# Substitutions in an antibody Fv against a Chryseobacterium DUF5655 domain-containing protein

The target was a DUF5655 domain-containing protein from Chryseobacterium (residues unprefixed): METITQHQKQFQYAEAYISDMLMLKNIFLETQHLKKADHSFGLPFLLAKNDREVIAFASLIVNEKEKISFKIYDKNSMTEAEKRNFSSRAERYCRNNQTPNFQDPEQLKSSISSMISWLNTE

The starting Fv (heavy chain H: and light chain L:, each numbered sequentially) was: VH: EVQLVQSGAEVKKPGSSVKVSCKASGGIFRDSLISWVRQAPGQGLEWMGGIIIVYGTTNYAQKFQGRVTITADESTSTAYMELSSLRSEDTAVYYCARENMRVVKIDNGSWGQGTLVTVSS VL: NFMLTQPHSVSESPGKTVTISCTRSSGKFYPFFLYWYQQRPGSAPTTVIYRGKFRPSGVPDRFSGSIDSSSNSASLTISGLKTEDEADYYCQSLDSSLKYTVFGGGTKLTVL

This is the structural model for those sequences.
Amino acid sequence: METITQHQKQFQYAEAYISDMLMLKNIFLETQHLKKADHSFGLPFLLAKNDREVIAFASLIVNEKEKISFKIYDKNSMTEAEKRNFSSRAERYCRNNQTPNFQDPEQLKSSISSMISWLNTE
Amino acid sequence: EVQLVQSGAEVKKPGSSVKVSCKASGGIFRDSLISWVRQAPGQGLEWMGGIIIVYGTTNYAQKFQGRVTITADESTSTAYMELSSLRSEDTAVYYCARENMRVVKIDNGSWGQGTLVTVSS
Amino acid sequence: NFMLTQPHSVSESPGKTVTISCTRSSGKFYPFFLYWYQQRPGSAPTTVIYRGKFRPSGVPDRFSGSIDSSSNSASLTISGLKTEDEADYYCQSLDSSLKYTVFGGGTKLTVL
């Protein structure tokens, strides 16, 4: 009888820095099958790493109801339990943050537009 | 709020070196880009270089390549700029400035008070 | 690499509006990497605009930043001028590789 062993990885979680954005753009374009970043790329705030490789990130977005939420983009290397764990971390990060990008949808829209303008150059 | 406090004024002879410190408080030092900017008397701001603390990455303006060394000590939240082979035209006020490198940016940056370095014979 | 060009000086009367330009010699301005600094005589610079158009806490809303793609220039606009606005103003941009910073030459604003 063959036993299926659930693999539990210890991901490193890190905040997203400006210098990470070109790499995150590539993850986004590949996973979304796009040639240019759109506003769903959002404003990244949290990374999940496996052996120092970024395998997923969480990004602030303004949803269709004009409210702030987040999306997670992953390279299809996380189990459903791992995705839920990362999602819980991202949610706690958002709850614990009082800065304008987390509180004011118009501020966030403007920040995302600035990000997209940069990322879609050349 | 991040505050930057720099070391005091210095008088130096041509050919010597100067090392200016910049101590940060009130933020997360690791998130910082620390830049060094100088201003000669009556002149504008001139970027010398910077360090991204989380990665330890330094970049220098071409004019100063080979003469400037920028370092940081996370345990004391202090950045340093050392300029060697000083000349009279290096007489200036030297500033450190901080920008938060986090994409979601929590603070809007700050400037140190400046350090006057006078190079005279 | 690129250069940022500003007018040497501008002047205007109290209560009026002034615009200080910053023209990039090559490549495109990215709002994300555009900053404006105010420096009063004898003082360190302070940030008045970051990331293209955002004001730090304590900066009045009469300060605004914009970019004009057709002229490849950025502008700092100060409305309702006050005598306390008399200072030097610098634009700054970072290159898209995040390696190099460029300052404009500075603009002396006189409020007459």
């Amino acid at each position: 009888m063959e036993t299926i062993t659930q693999h539990q990885k210890q991901f490193q979680y890190a905040e997203a820095y400006i210098s990470d954005m070109l790499m995150l753009k590539n993850i986004f374009l590949e996973t979304q099958h796009l040639k240019k970043a759109d506003h769903s790329f959002g404003l990244p705030f949290l990374l999940a790493k496996n052996d120092r490789e970024v395998i997923a990130f969480a990004s602030l977005i303004v949803n269709e109801k004009e409210k702030i939420s987040f999306k997670i983009y992953d390279k299809n290397s996380m189990t459903e339990a791992e995705k839920r764990n990362f999602s819980s971390r991202a949610e706690r990060y958002c709850r614990n943050n009082q800065t304008p990008n987390f509180q004011d949808p118009e501020q966030l829209k403007s920040s995302i537009s600035s990000m997209i303008s940069w990322l879609n150059t050349e | 709020e991040v505050q930057l406090v720099q070391s005091g004024a210095e008088v130096k002879k041509p050919g010597s070196s100067v090392k200016v410190s910049c101590k940060a408080s009130g933020g997360i030092f690791r998130d910082s880009l620390i830049s060094w900017v100088r201003q000669a008397p009556g002149q504008g701001l001139e970027w010398m270089g910077g360090i991204i603390i989380v990665y330890g990455t330094t970049n220098y303006a071409q004019k100063f390549q080979g003469r400037v060394t920028i370092t940081a000590d996370e345990s004391t939240s202090t950045a340093y700029m050392e300029l060697s082979s000083l000349r009279s035209e290096d007489t200036a006020v030297y500033y450190c400035a901080r920008e938060n490198m986090r994409v979601v940016k929590i603070d809007n940056g700050s400037w140190g008070q400046g350090t006057l370095v006078t190079v005279s014979s | 690499n690129f250069m940022l060009t500003q007018p040497h000086s501008v002047s205007e009367s109290p209560g009026k509006t002034v615009t200080i330009s910053c023209t990039r010699s090559s490549g495109k301005f990215y709002p994300f990497f555009l900053y404006w600094y105010q420096q009063r005589p004898g003082s360190a610079p302070t940030t008045v605009i970051y990331r293209g158009k955002f004001r730090p806490s304590g900066v009045p809303d009469r300060f605004s930043g914009s970019i004009d793609s057709s002229s490849n220039s950025a502008s700092l606009t100060i409305s309702g001028l006050k005598t306390e606005d008399e200072a030097d103003y610098y634009c700054q941009s970072l290159d898209s590789s995040l390696k190099y910073t460029v300052f404009g030459g500075g603009t002396k604003l006189t409020v007459l």

All structures and all changes in binding described here were computed, and none was checked by experiment.

1. The first variant combined H:V54T, H:Y55F and L:L98F. In the starting design, H:Val54 lay against Tyr17, H:Tyr55 hydrogen-bonded to Asp20, and L:Leu98 touched Ile18 and Ser19. Predicted affinity fell, and the starting design remained the baseline. Threonine kept the Tyr17 contact, but H:Phe55 had no hydroxyl to offer Asp20, and L:Phe98 held only Ile18. Either loss may have contributed.

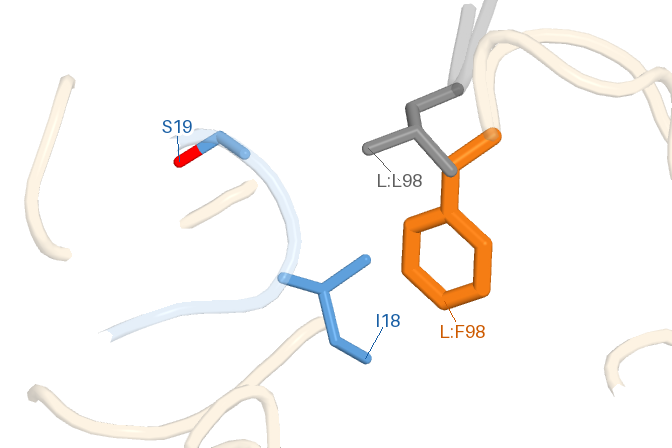
L:L98F is shown with Ile18 and Ser19, the old side chain in gray, the new one in orange and target residues in blue. Each close-up shows one of several predicted models, with close polar atoms joined by dashes; the description keeps to bonds found in a majority of the models.

2. H:Y55W replaced the tyrosine bonded to Asp20, while L:R51M and L:S96D changed residues that only grazed Ile18 and Trp118, respectively. The variant came out behind in the prediction. Tryptophan settled against Tyr17 without bonding to Asp20, L:Met51 brushed Ser114, and L:Asp96 found no lasting partner. Elsewhere, H:Asp31 stopped packing against Tyr17 and H:Val103 lost its backbone hydrogen bond with Ala16, suggesting that the heavy chain sat less well on this stretch.

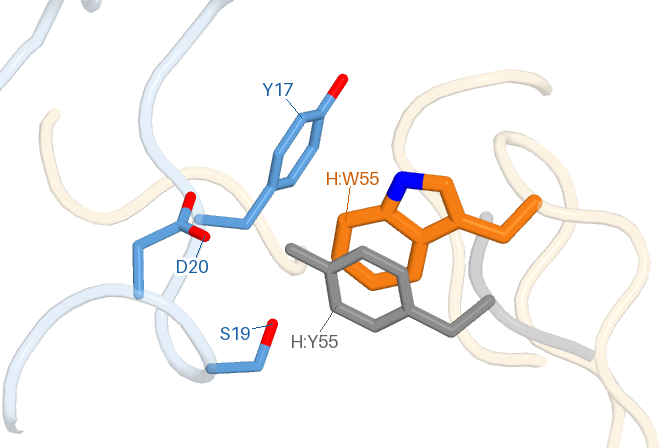
H:Y55W is shown beside Tyr17, Ser19 and Asp20.

3. H:D31M, H:I106Q, L:P31S and L:F33M were made together. H:Asp31 had bonded to Tyr17 near the like-charged Glu15, and L:Phe33 had rested on Ile18 and Trp118; the other two made only glancing contacts. Predicted affinity stayed about level, so the baseline was kept. L:Ser31 gained hydrogen bonds to Ser114, but H:Met31 lost the bond to Tyr17, L:Met33 lost Ile18, and H:Gln106 merely skimmed Thr99 through Asn101. Gains and losses may have cancelled.

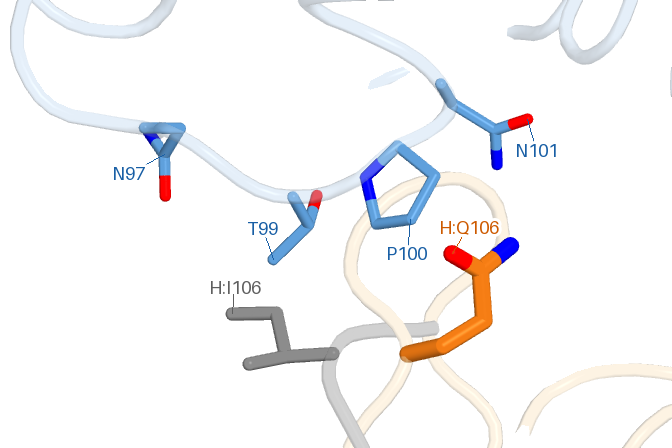
H:I106Q is shown with Asn97, Thr99, Pro100 and Asn101.

4. Next came H:V54Y, L:F32M and L:F54Q. H:Val54 had touched Tyr17, L:Phe32 had covered Ile18, Ser114 and Met115, and L:Phe54 had lain on Gln107 and Ser110. The prediction hardly moved, and the substitutions were dropped. H:Tyr54 kept Tyr17 and added a hydrogen bond to Lys49, perhaps offsetting thinner light-chain packing: L:Met32 retained only Met115, and L:Gln54 scarcely reached Gln107.

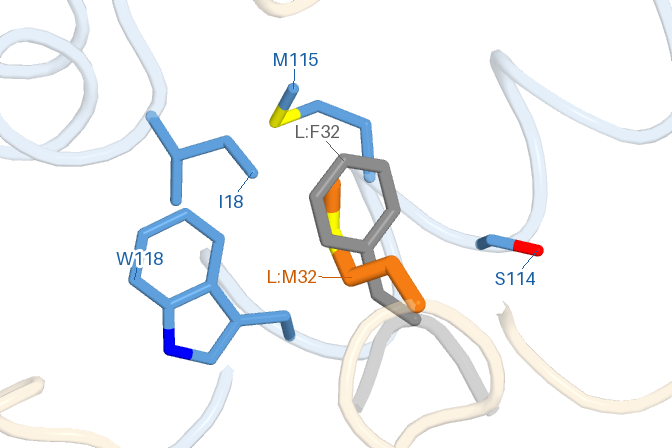
L:F32M is shown among Ile18, Ser114, Met115 and Trp118.

5. This variant carried H:V54M, H:N100E, H:M101Y and H:V104L. The first three sites lay along Tyr17 and Ile18, while H:Val104 sat among Leu43, Phe45, Leu60 and Phe102, its backbone bonded to Asn101. Predicted affinity fell sharply. H:Tyr101 added contacts with Ser19, but H:Leu104 traded Leu60 for Tyr93 and lost the Asn101 bond. The longer leucine may have fitted this hydrophobic pocket poorly, although its effect was not isolated.

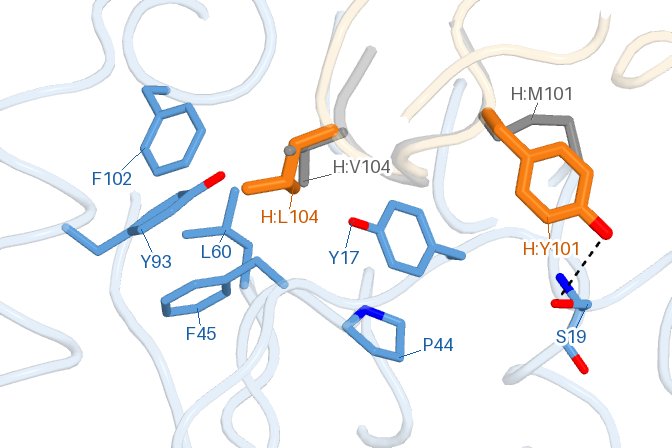
H:V104L and H:M101Y are shown with Tyr17, Ser19, Phe45, Leu60, Tyr93 and Phe102.

6. H:V103I was joined by L:R51S and L:S96T, both at sites of marginal contact. H:Val103 had paired its backbone with Ala16 and touched Tyr17, Ile18, Met21 and Leu43. The variant roughly tied with the baseline in the prediction and was set aside. Isoleucine contacted Ile18, Leu43 and Met115, and its backbone bonded to Asn101 instead. New polar contacts, including a salt bridge from H:Lys105 to Glu15, may have balanced the lost bonds to Ala16 and Asp20.

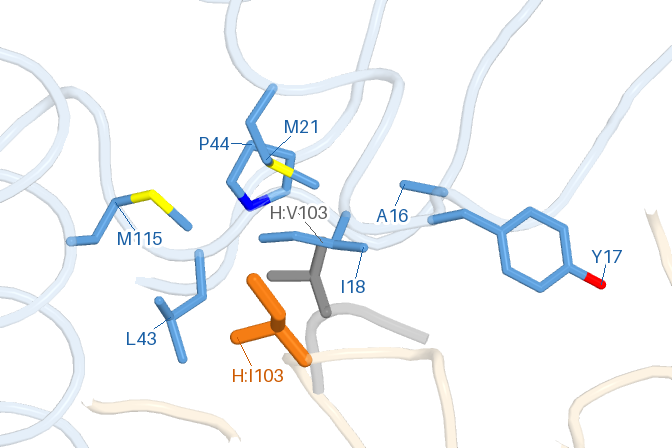
H:V103I is shown with Ala16, Ile18, Met21, Leu43 and Met115.

7. H:N100D and H:N108P changed two CDR-H3 asparagines, the first just reaching Ile18 and the second making no persistent target contact. Predicted affinity rose, and this variant became the baseline. Neither new residue steadily touched the target, and H:Tyr55 exchanged its Asp20 bond for packing against Tyr17. The contacts did not explain the gain. Proline restricts backbone motion, so an effect on loop shape was one possibility.

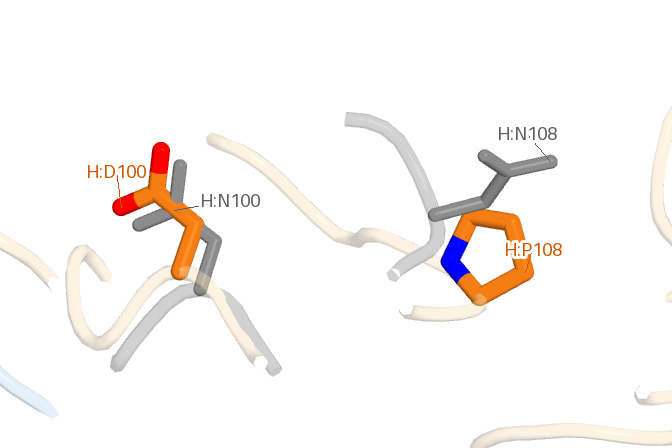
H:N100D and H:N108P are shown, with no target residue near enough to draw.

8. H:D31V, L:F33M and L:F54Q replaced the aspartate bonded to Tyr17, the phenylalanine on Ile18 and Trp118, and the phenylalanine on Gln107 and Ser110. There was little change in predicted affinity, and the baseline stood. Valine still lay against Tyr17, methionine kept both partners, and glutamine made only faint contact. Removing a negative charge near Glu15 and regaining the H:Tyr55 bond to Asp20 may have made up for the losses.

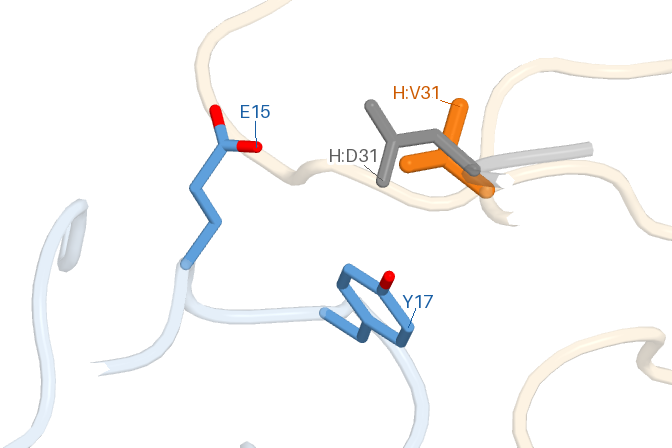
H:D31V is shown next to Glu15 and Tyr17.

9. H:V54I and H:Y55R altered two residues resting on Tyr17, and L:K53G removed a side chain bonded to Ser110. The variant came out about even in the prediction and was not kept. Isoleucine stayed on Tyr17, arginine only brushed Ser19, and glycine made no steady contact. Packing also shifted along CDR-H3, so the Ser110 bond appeared either dispensable or compensated.

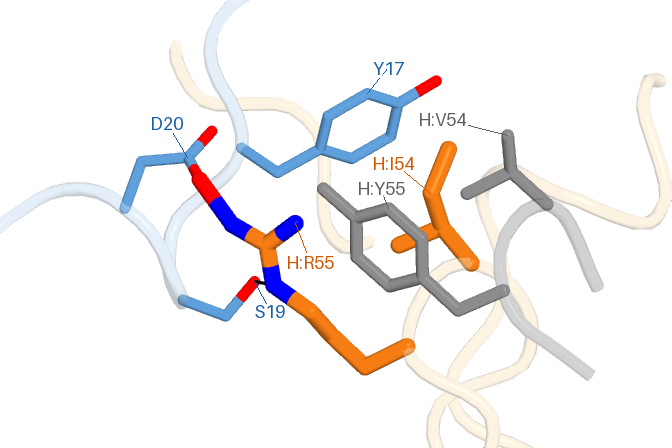
H:Y55R and H:V54I are shown with Tyr17, Ser19 and Asp20.

10. The substitutions here were H:M101L, H:I106V, L:P31S and L:R51L. H:Met101 had touched Tyr17 and paired its backbone with Ile18, H:Ile106 had touched Ser111, and both light-chain residues were peripheral. Predicted affinity held roughly steady, leaving the baseline in place. H:Leu101 reproduced both methionine contacts, while H:Val106 left Ser111 and barely reached Asn101. An aliphatic side chain of similar size seemed adequate at H:101.

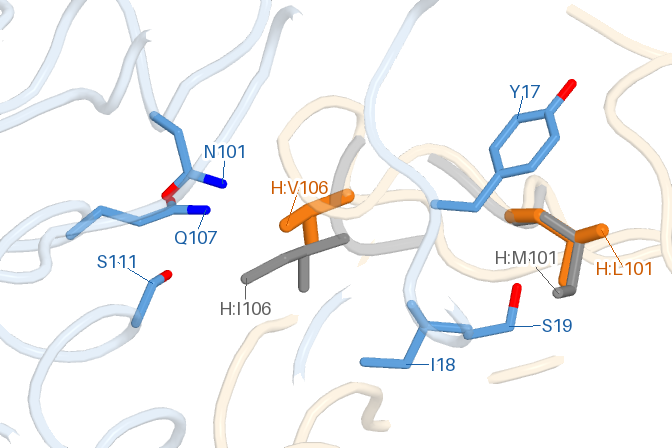
H:M101L and H:I106V are shown with Tyr17, Ile18, Asn101 and Ser111.

11. H:M101F, H:V103I, H:V104M and H:I106E all lay in CDR-H3. In order, the old side chains had touched Tyr17; Ile18, Met21 and Met115; Leu43, Phe45 and Phe102; and Ser111. The variant came out far behind in the prediction. Yet phenylalanine added packing with Ile18 and Ser19, methionine reached Leu60 and Tyr93, and glutamate bonded to Thr99 and Asn101. H:Met104 lacked the backbone bond to Asn101, as leucine had in variant 5, so the extra bulk may have displaced the loop.

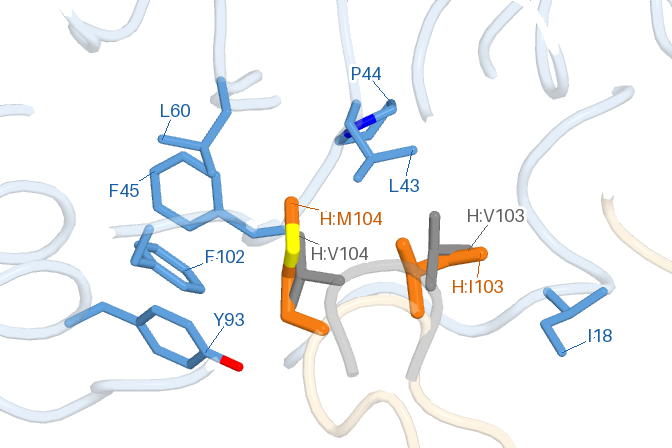
H:V104M and H:V103I are shown with Ile18, Leu43, Phe45, Leu60, Tyr93 and Phe102.

12. H:Y55R, H:V104T and L:F32I replaced the tyrosine on Tyr17, the valine in the pocket, and the phenylalanine on Ile18, Ser114 and Met115. The prediction put this variant ahead, and it became the baseline. Arginine formed a salt bridge with Asp20, and isoleucine kept Ile18 and Met115. Threonine, close to valine in shape, preserved the pocket contacts and the Asn101 bond. The new bridge may have helped, but H:Arg102 lost its own with Glu15, and H:Y55R had brought neither bridge nor gain in variant 9.

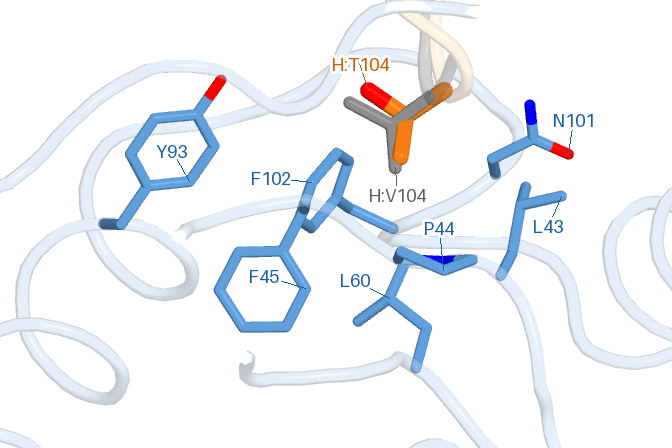
H:V104T is shown with Leu43, Phe45, Asn101 and Phe102.

13. H:E99F, H:T104I, H:I106E and L:Y30N followed. H:Glu99 had no steady target partner, H:Thr104 occupied the pocket, H:Ile106 touched Asn101, and L:Tyr30 lay on Trp118 and Thr121. The result was a fall in predicted affinity. H:Phe99 stayed off the target, H:Ile104 kept the Asn101 bond while reaching Tyr93, H:Glu106 bonded to Asn101, and L:Asn30 lost Thr121. Possible causes included crowding in the pocket and the cost of stripping water from glutamate.

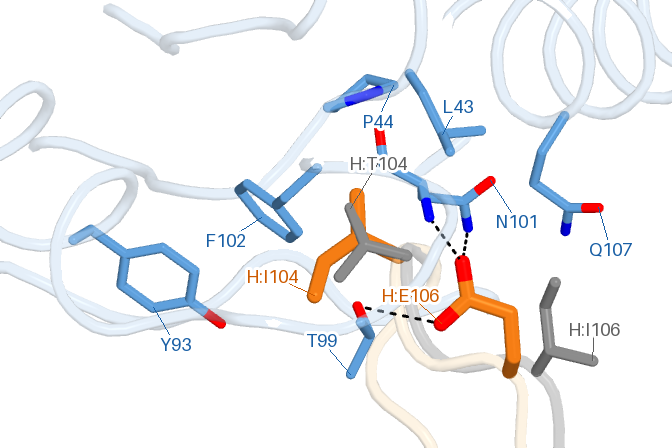
H:T104I and H:I106E are shown with Leu43, Tyr93, Thr99, Asn101 and Phe102.

14. This variant combined H:M101I, H:R102F, H:T104F and L:L98I. Methionine had touched Tyr17 and Ile18, arginine Glu15 and Tyr17, threonine the pocket, and leucine Trp118. Predicted affinity fell steeply. H:Phe104 reached Tyr93 and retained the Asn101 bond, H:Phe102 lay along Glu15 through Tyr17, and L:Ile98 moved to Ile18 and Ser19. H:Asp31 also let go of Tyr17. An oversized ring in the pocket and the loss of positive charge beside Glu15 were both plausible costs.

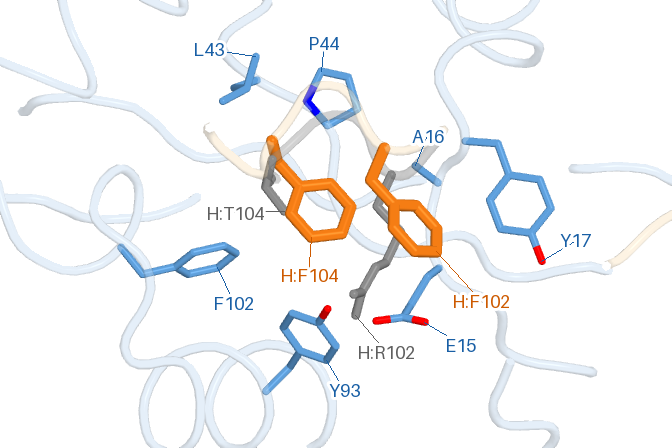
H:T104F and H:R102F are shown with Glu15, Tyr17, Leu43, Tyr93 and Phe102.

15. H:D31F and H:R55H replaced the polar partners of Tyr17 and Asp20. Alongside them, H:V103L changed the valine on Tyr17, Met21 and Leu43, and L:F54L the ring on Gln107. In the prediction, the variant finished far behind. H:Phe31 touched Tyr17 without a hydrogen bond, histidine lost the salt bridge, and L:Leu54 left the target. H:Leu103 exchanged Tyr17 for Ile18 and Met115. Several losses probably added up, perhaps with a poorer fit for leucine at H:103.

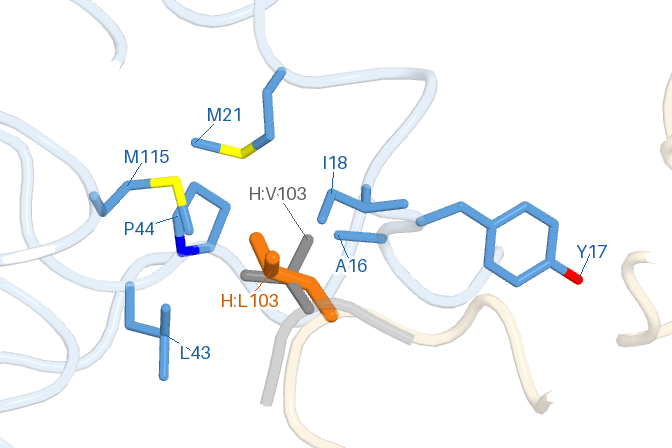
H:V103L is shown with Tyr17, Ile18, Met21, Leu43 and Met115.

16. H:R30S, H:V103G, L:Y30W and L:L98T were introduced together. H:Arg30 had grazed Tyr17, H:Val103 had nestled against Tyr17, Met21 and Leu43, and both light-chain residues had touched Trp118, with L:Tyr30 also on Thr121. Predicted affinity fell by a wide margin. Glycine kept the backbone bond with Ala16 but lost all the valine's packing, a likely cause of the drop. L:Trp30 also lost Thr121, and a new backbone bond from H:Ser30 to Tyr17 apparently did not compensate.

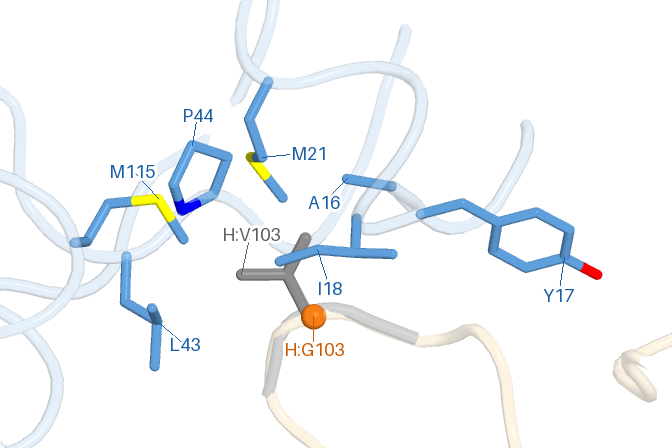
H:V103G is shown with Ala16, Tyr17, Met21 and Leu43.

17. H:R55Y, H:I106L, L:P31D and L:F54Y made up this variant. Arginine had bridged to Asp20, isoleucine had touched Asn101, proline had skimmed Ser114, and phenylalanine had rested on Gln107. It came out ahead in the prediction and became the baseline. The restored H:Tyr55 packed against Tyr17 and Asp20 and bonded to the latter, while H:Leu106 moved onto Gln107. L:Asp31 bonded to Ser114, and L:Tyr54 kept its packing while bonding to Gln107 and Ser110. These polar groups probably suited the polar helix surface, though no substitution was tested alone.

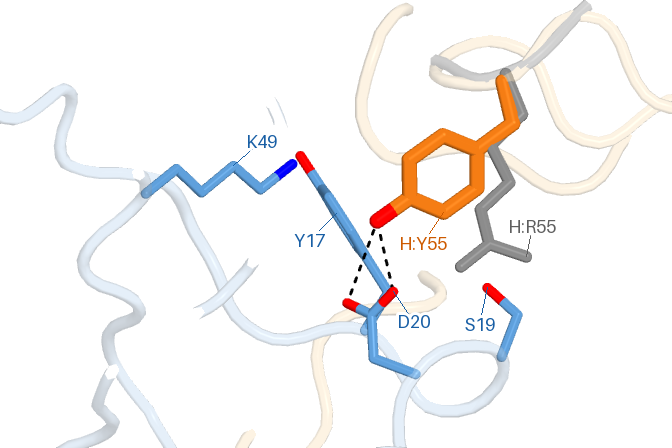
H:R55Y is shown with Tyr17, Ser19, Asp20 and Lys49.

Variant 17 was the best design overall, with predicted affinity far above that of the start and a confidently modelled interface. It carried H:N100D, H:V104T, H:I106L, H:N108P, L:P31D, L:F32I and L:F54Y.

Its sequence was: VH: EVQLVQSGAEVKKPGSSVKVSCKASGGIFRDSLISWVRQAPGQGLEWMGGIIIVYGTTNYAQKFQGRVTITADESTSTAYMELSSLRSEDTAVYYCAREDMRVTKLDPGSWGQGTLVTVSS VL: NFMLTQPHSVSESPGKTVTISCTRSSGKFYDIFLYWYQQRPGSAPTTVIYRGKYRPSGVPDRFSGSIDSSSNSASLTISGLKTEDEADYYCQSLDSSLKYTVFGGGTKLTVL

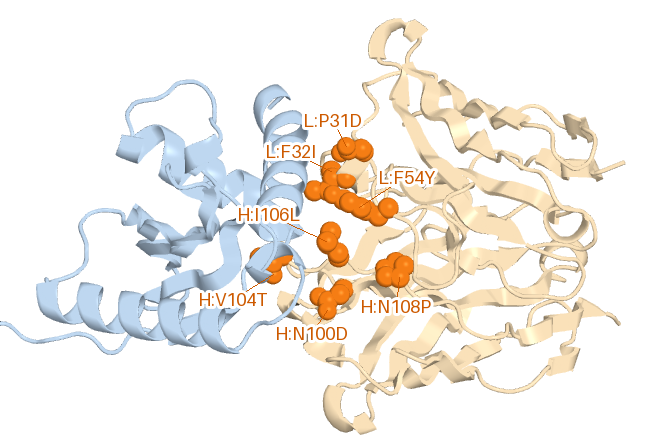
The whole final complex is shown with the target in pale blue, the binder in pale orange and side chains that differ from the start as orange spheres.

The predictions favored a CDR-H3 that bonded through its backbone to Ile18, Ala16 and Asn101, from H:101, H:103 and H:104 respectively. At H:104, they favored small, beta-branched valine or threonine against Leu43, Phe45 and Phe102. Valine suited H:103, with isoleucine tolerated in one setting, and methionine or leucine suited H:101. H:Arg102 stayed beside Glu15 and Tyr17 in every baseline. H:Asp100 and H:Pro108 helped as a pair, without steady target contact.

Around this core, the favored design combined packing with hydrogen bonds: tyrosine at H:55 for Tyr17 and Asp20, tyrosine at L:54 for Gln107 and Ser110, and aspartate at L:31 for Ser114. Aromatic or aliphatic side chains at L:30, L:32 and L:33 covered Met115 and Trp118.

The predictions disfavored variants with anything larger than valine at H:104, glycine or leucine at H:103, an aromatic ring at H:101, or glutamate at H:106, even when contacts were added. Each came with other substitutions, so these were inferences, best supported at H:104.